Reading a minibinder's interface with a rice dirigent protein

A tryptophan sits in a loop of our target, a dirigent protein from rice (Oryza), offering its broad ring beside a patch of strands and flexible turns. Facing it is a helical minibinder of 68 residues.

Target sequence: MAYYAIAPLMCVLPLIQNELCMHLFLHQAWGGPTKNQYAVVIPPDSPNGFGGTAANDWVITDGLDASRSNTVGRGQGFTINNSLSKFSFYTSFNLVFENGRFNGSTLQITGVLPQSANGEWSITGGTGELALARGIAKFKAVQMSSLSNVYELTLHAYYSPMDSCGNPVATCGESWKVGTTQDGITV

Starting binder: MSDDNLPTTPEEYRLLRRLRRLGRKLLRRHLPGTEYLRDIIENSNDPETLFGVVYYIKMMYVDEDDEE

All structures and binding effects here are computed, and only experiments could confirm them. Each trial makes replacements in the binder and is compared with the incumbent, the best design so far.

Q: Trial 1 is P47K+E48M, in helix 3. Pro47 has no lasting target contact, while Glu48 rests against target Gln115 and Ser116. Is predicted binding stronger or weaker?

A: Much weaker, with no reliable placement on the target. Proline and glutamate both suit the start of a helix, so losing them may unsettle this one.

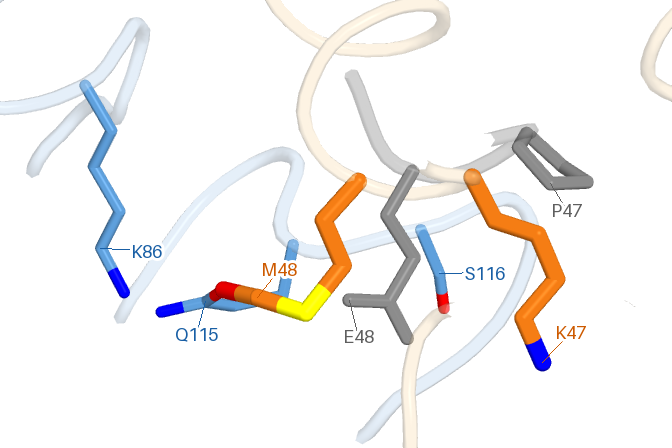
E48M and P47K near target Lys86, Gln115 and Ser116, with old side chains gray, new ones orange and target residues blue. In every panel, a dashed line is a polar contact in that particular model; only those that persist from model to model count as bonds in the text.

Q: Trial 2 is D63S+E67T, in the binder's tail. Asp63 grazes target Gly31 and Leu147, and Glu67 grazes Ser146 and Leu147. Should we expect the pair to enhance affinity or reduce it?

A: It is expected to enhance it, and this becomes the incumbent. Ser63 makes no lasting contact, but Thr67's backbone hydrogen-bonds to target Ser146. Binder Glu68 gains a hydrogen bond to target Ser145, while binder Glu11 loses its salt bridge to target Lys140. A less acidic tail may settle more easily against this uncharged loop.

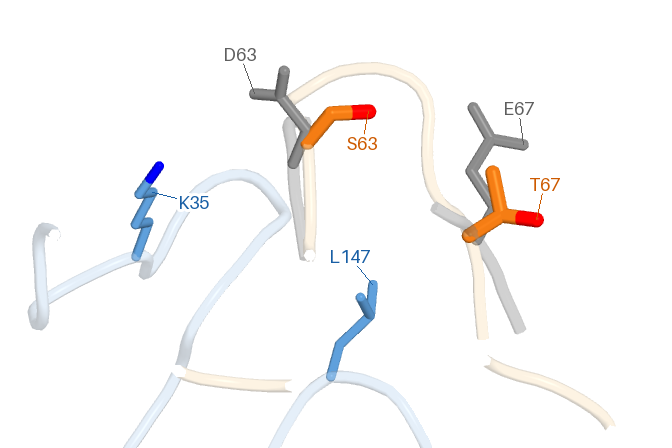
E67T and D63S with target Lys35 and Leu147.

Q: Trial 3 is E48Q+K58S+M59V+E64Q. Glu48 now only skims the target, and Glu64 is free. In helix 3, Lys58 lies against target Trp30 and Ser146, hydrogen-bonding to Asn149 and the backbones of Ser145 and Ser148. Met59 meets target Gly52, Thr53, Ala54, Thr79 and Phe89. Is this a predicted upgrade?

A: No, a large downgrade, without a dependable binding position. Serine and valine are probably too short to reach what lysine and methionine reach.

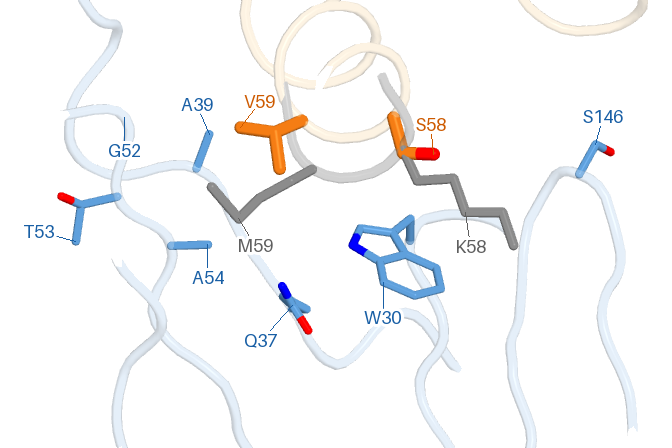
M59V and K58S, overlaid on the incumbent's pose, near target Trp30, Gly52, Thr53, Ala54 and Ser146.

Q: Trial 4 is E48V+Y56F. Glu48 skims target Pro114, Gln115 and Ser116, while Tyr56, in helix 3, contacts Pro43, Gly49, Phe87 and Phe89. Hypothetically, does binding get better or worse?

A: Worse, by prediction. Val48 settles against target Gln115 and Ser116, and Phe56 keeps its partners except Pro43. Binder Leu22 and Met60 slip from target Ser146 and Thr53, respectively. The tyrosine hydroxyl may help at this edge, or valine may suit the helix poorly.

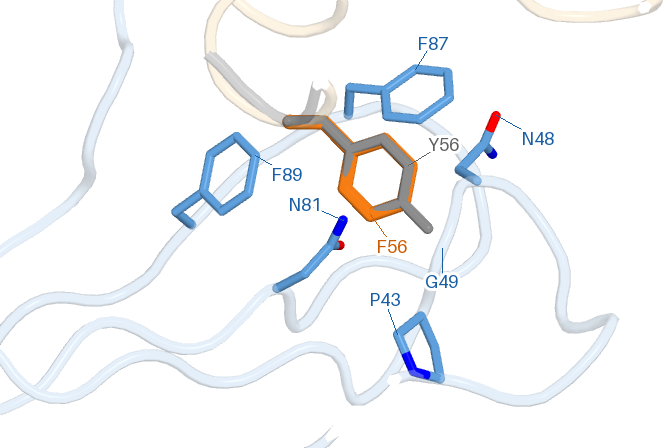
Y56F among target Pro43, Gly49, Phe87 and Phe89.

Q: Trial 5 is Y36R+V53L. Tyr36, in helix 2, brushes target Gly49 and Phe87, and Val53, in helix 3, leans on Phe87. Does the pair improve predicted binding, or is it a liability?

A: It is a liability. Arg36 hydrogen-bonds to target Asn48, and Leu53 stays on Phe87. Elsewhere, contacts are traded: binder Tyr55 gains a hydrogen bond to target Gln37, but binder Met59 and Met60 lose target Thr53 and Gly52. Those shifts may offset the gains.

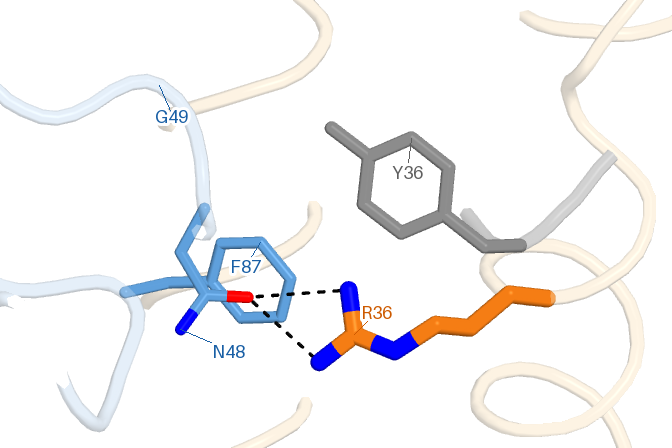
Y36R beside target Asn48, Gly49 and Phe87.

Q: Trial 6 is L19F+Y56K+M59N+E68K. Leu19, in helix 1, touches target Met144. Tyr56 and Met59 cover the patch around target Phe87 and Phe89, and Glu68 hydrogen-bonds to Ser145 and touches Leu147. Is predicted binding compromised?

A: Yes, severely, and no convincing complex forms. Putting charged and polar groups against the target's phenylalanines is a likely cost, though any of these replacements could contribute.

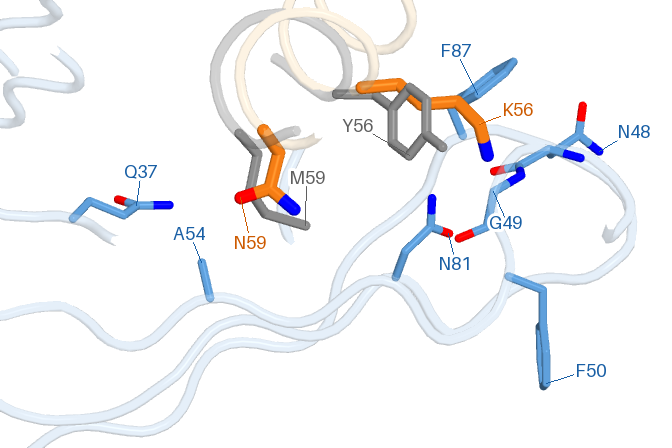
M59N and Y56K, overlaid on the incumbent's pose, near target Gln37, Gly49, Ala54 and Phe87.

Q: Trial 7 is L15E+Y36R+T49E+V53L. Leu15, in helix 1, grazes target Ala117 and Met144, and Thr49, in helix 3, has no lasting partner. Tyr36 and Val53 sit by target Phe87 as before. Is predicted binding stronger or weaker?

A: Stronger, and all four replacements enter the incumbent. Arg36 again bonds to target Asn48, and Leu53 meets Phe87. In the tail, Glu64 gains a backbone hydrogen bond with target Gly32, and Glu68 bonds to Ser146, although binder Arg18 loses its bond to target Met144's backbone.

Only L15E+T49E separates this from trial 5, so that pair makes the difference. Yet Glu15 merely brushes target Ala117 and Glu49 holds nothing, so their contacts do not explain it.

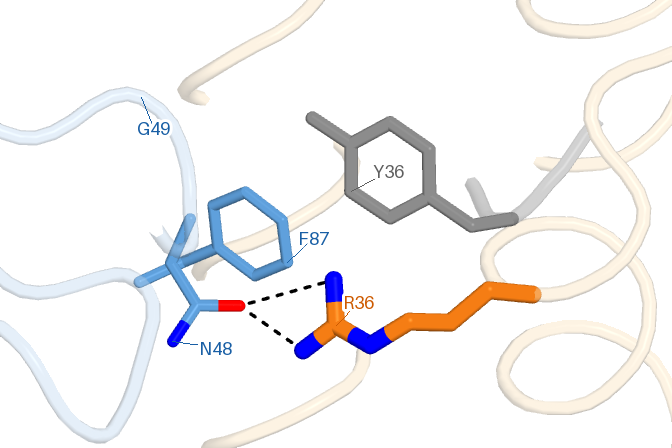
Y36R with target Asn48, Gly49 and Phe87.

Q: Trial 8 is L19R+L26M+I40F+E48A. In helix 1, Leu19 touches target Met144 and Leu26 touches Ser146. Ile40, in helix 2, grazes target Phe87, and Glu48 rests on Gln115 and Ser116. Is affinity expected to be enhanced or reduced?

A: Expected to be sharply reduced, with the binder's position left uncertain. Arginine may be a poor neighbour for the target's nonpolar methionine, but that replacement is not tested alone.

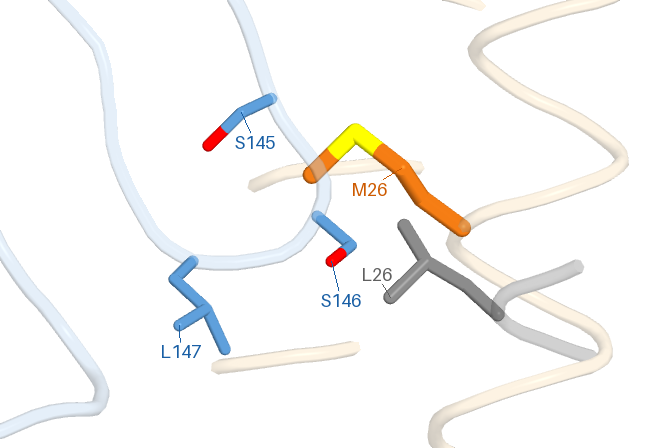
L26M, overlaid on the incumbent's pose, beside target Ser145, Ser146 and Leu147.

Q: Trial 9 is R29I+F51Y+L53R+E68D. Arg29, in helix 1, grazes target Ser146. Phe51, in helix 3, nestles among target Pro114, Ser116, Ala117, Ala141, Met144 and Tyr151. Leu53 touches target Phe87, and Glu68 bonds to Ser145 and Ser146. Is this a predicted upgrade over the incumbent?

A: No, a steep downgrade, yielding no trustworthy arrangement. Plausibly, an added hydroxyl and an added charge both disturb largely nonpolar contacts.

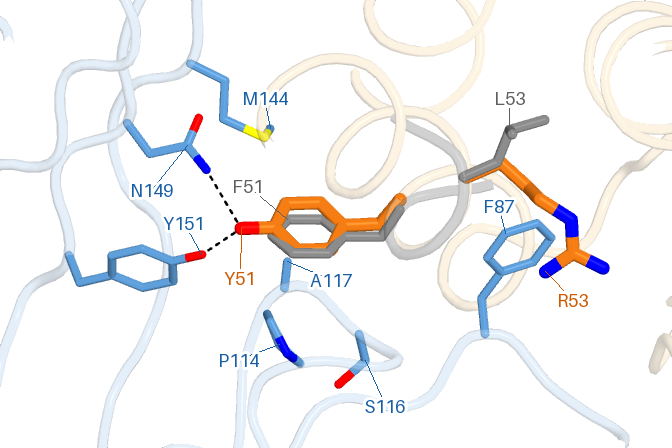
F51Y and L53R near target Phe87, Pro114, Met144 and Tyr151.

Q: Trial 10 is K25N+E48Q+M59W+M60Y. Lys25, in helix 1, touches target Ser146, and Glu48 touches Gln115 and Ser116. Met59 lies on target Thr53, Ala54, Thr79 and Phe89, and its helix neighbour Met60 on Ala39, Ile42 and Gly52. Would this bind better or worse in the model?

A: Far worse, despite new contacts. Trp59 adds target Gly52 and Ile80, while Tyr60 and Gln48 hydrogen-bond to the backbones of target Gly49 and Pro114, respectively. But Asn25 loses touch, binder Tyr55 no longer lies against target Gln28, and binder Glu64 loses its bond to target Gly32. Rigid rings may displace the helix where flexible methionines adapt.

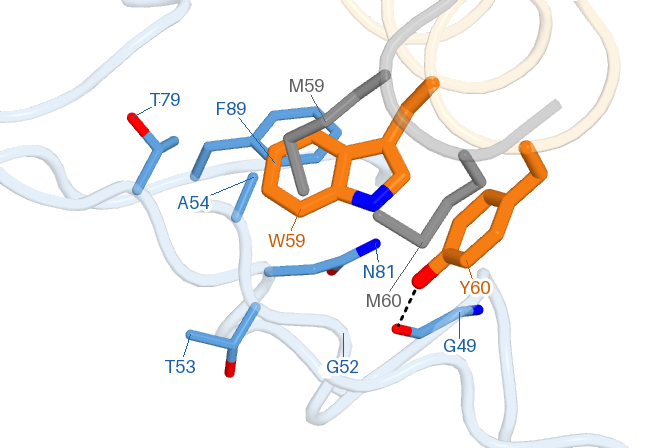
M59W and M60Y among target Gly49, Gly52, Thr53, Ala54, Thr79 and Phe89.

Q: Trial 11 is K58N+D66V. Lys58 lies against target Trp30 and hydrogen-bonds around Ser145, Ser148 and Asn149. Asp66, in the tail, just brushes target Gly32 and Leu147. Is this a predicted improvement or a liability?

A: A major liability, and the binder finds no secure seat. Since Asp66 is peripheral, Lys58 is the likelier loss. Asparagine, like serine earlier, can hydrogen-bond but lacks lysine's reach and charge.

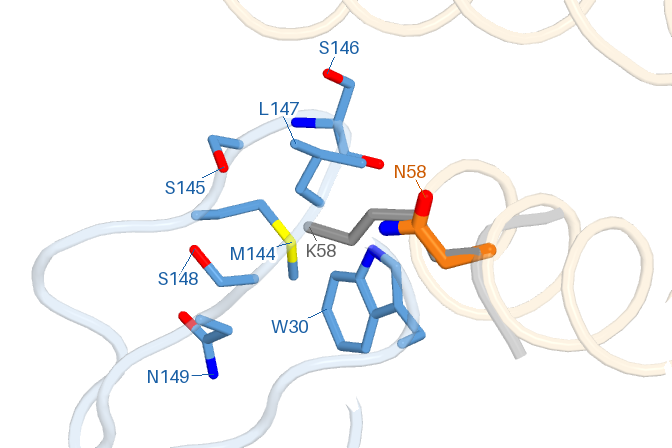
K58N near target Trp30, Ser145, Ser146, Ser148 and Asn149.

Q: Trial 12 is L22V+S63F. Leu22, in helix 1, touches target Ser145 and Ser146, while Ser63 skims Trp30, Gly31, Gly32 and Lys35. Does this compromise predicted binding?

A: Yes, badly. The binder shifts, Val22 loses contact, and Phe63 only grazes target Leu147. Binder Leu19, Lys25 and Leu26 also leave target Met144 and Ser146. Either the shorter valine or the bulky phenylalanine could be pulling helix 1 away.

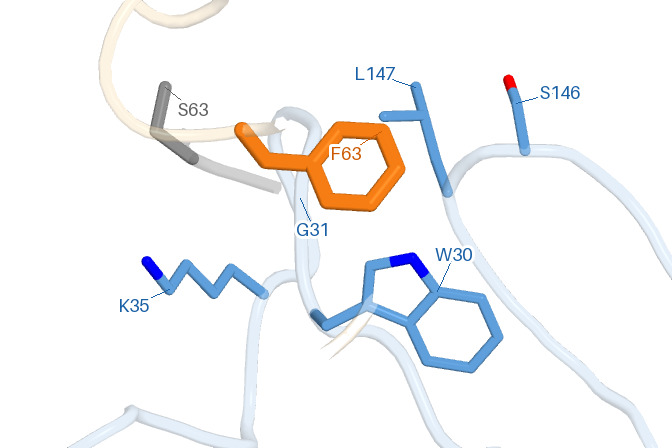
S63F near target Trp30, Gly31, Lys35 and Leu147.

Q: Trial 13 is E48N+L53F+Y55F+K58S. Glu48, Leu53 and Lys58 have the partners just described. Tyr55, in helix 3, hydrogen-bonds to target Gln28 and contacts Trp30, Phe89 and Leu113. Is predicted binding stronger or weaker?

A: Much weaker, with no credible docking. Phenylalanine cannot make the tyrosine's hydrogen bond, but Lys58 is lost too, so the hydroxyl's own worth remains unclear.

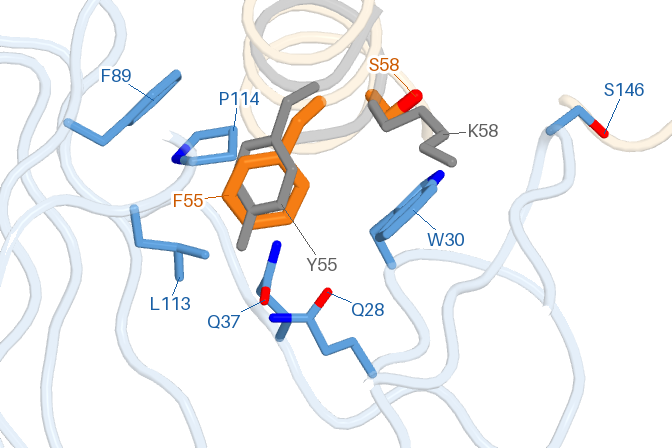
Y55F and K58S among target Gln28, Trp30, Phe89, Leu113 and Ser146.

Q: Trial 14 is E15A+E48Q+F51H+M60I. Glu15 brushes target Ala117, and Glu48 touches Gln115 and Ser116. Phe51 fills its niche by target Ala141 and Tyr151, and Met60 touches Ala39, Ile42 and Gly52. Do we expect enhanced or reduced affinity?

A: We expect it greatly reduced. Ala15 loses contact, Gln48 keeps only target Ser116, and Ile60 only Ile42. His51 no longer reaches target Ala141 or Tyr151, and binder Met59 slips off target Ala54 and Thr79. A smaller, more polar ring and a branched side chain probably fill these spaces less well.

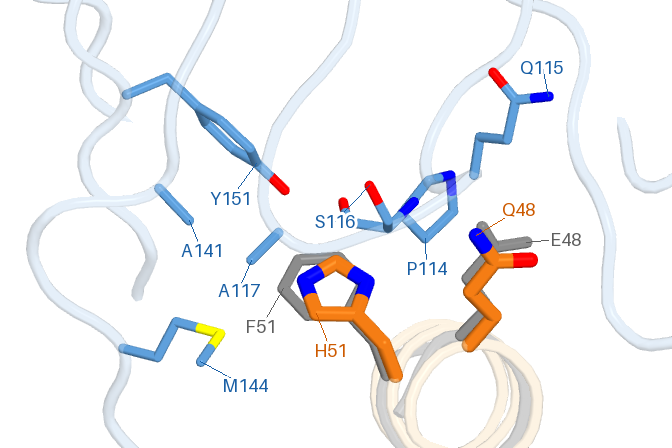
F51H and E48Q near target Gln115, Ser116, Ala141, Met144 and Tyr151.

Q: Trial 15 is L37G+E48K+F51Y+E64W. Leu37, in helix 2, touches target Phe87, and Glu48 and Phe51 sit as before. Glu64 touches target Lys35 and shares a backbone hydrogen bond with Gly32. Is this a predicted upgrade?

A: No, a large downgrade. Gly37 loses target Phe87, Lys48 keeps only Gln115, and Trp64 preserves the glutamate's contacts. Tyr51 hydrogen-bonds to target Tyr151 but gives up Pro114 and Ala141. Its hydroxyl may prevent a snug fit, and glycine may also loosen helix 2.

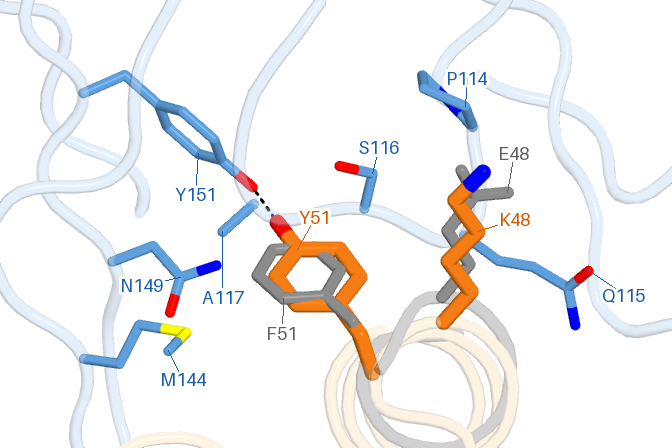
F51Y and E48K near target Pro114, Gln115, Met144 and Tyr151.

The best design overall comes from trial 7. It carries L15E+Y36R+T49E+V53L+D63S+E67T and is predicted to bind far better than the start, with a confidently modelled interface.

Final binder: MSDDNLPTTPEEYRELRRLRRLGRKLLRRHLPGTERLRDIIENSNDPEELFGLVYYIKMMYVSEDDTE

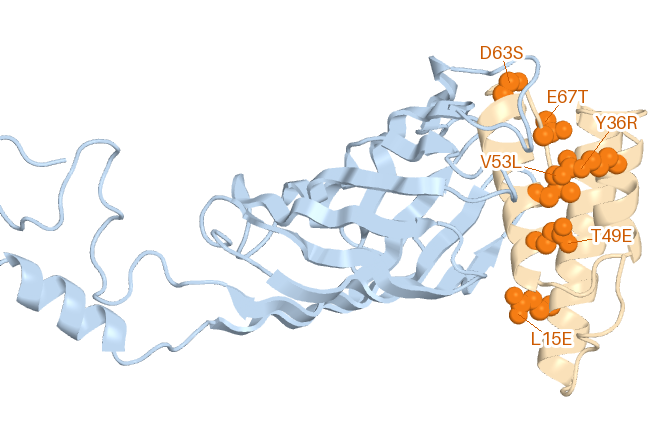
The whole final complex, with the target pale blue, the binder pale orange and side chains that differ from the start as orange spheres.

What does this target want? The predictions favor keeping helix 3 as the core. That means a long, positive Lys58 between target Trp30 and the Ser145 loop, and Tyr55 offering its ring to Trp30 and its hydroxyl to Gln28. It also means an unadorned Phe51 by target Met144 and Tyr151, Tyr56 by target Phe87, and flexible methionines at binder positions 59 and 60.

Around that core, they favor binder leucines at 19, 22 and 26 along target Met144 to Ser146, and at 37 and 53 against target Phe87. A polar tail supplies hydrogen bonds to the target's loops, and binder Arg36 reaches target Asn48, though it is favored only in company with Glu15 and Glu49.

The predictions argue against shortening Lys58, putting charge against nonpolar patches, or swapping the methionines for rings or shorter side chains. Every variant lacking binder Glu48 also fares worse. Because the replacements come in groups, these are lessons from recurring patterns, and an extra contact alone is no promise of better predicted binding.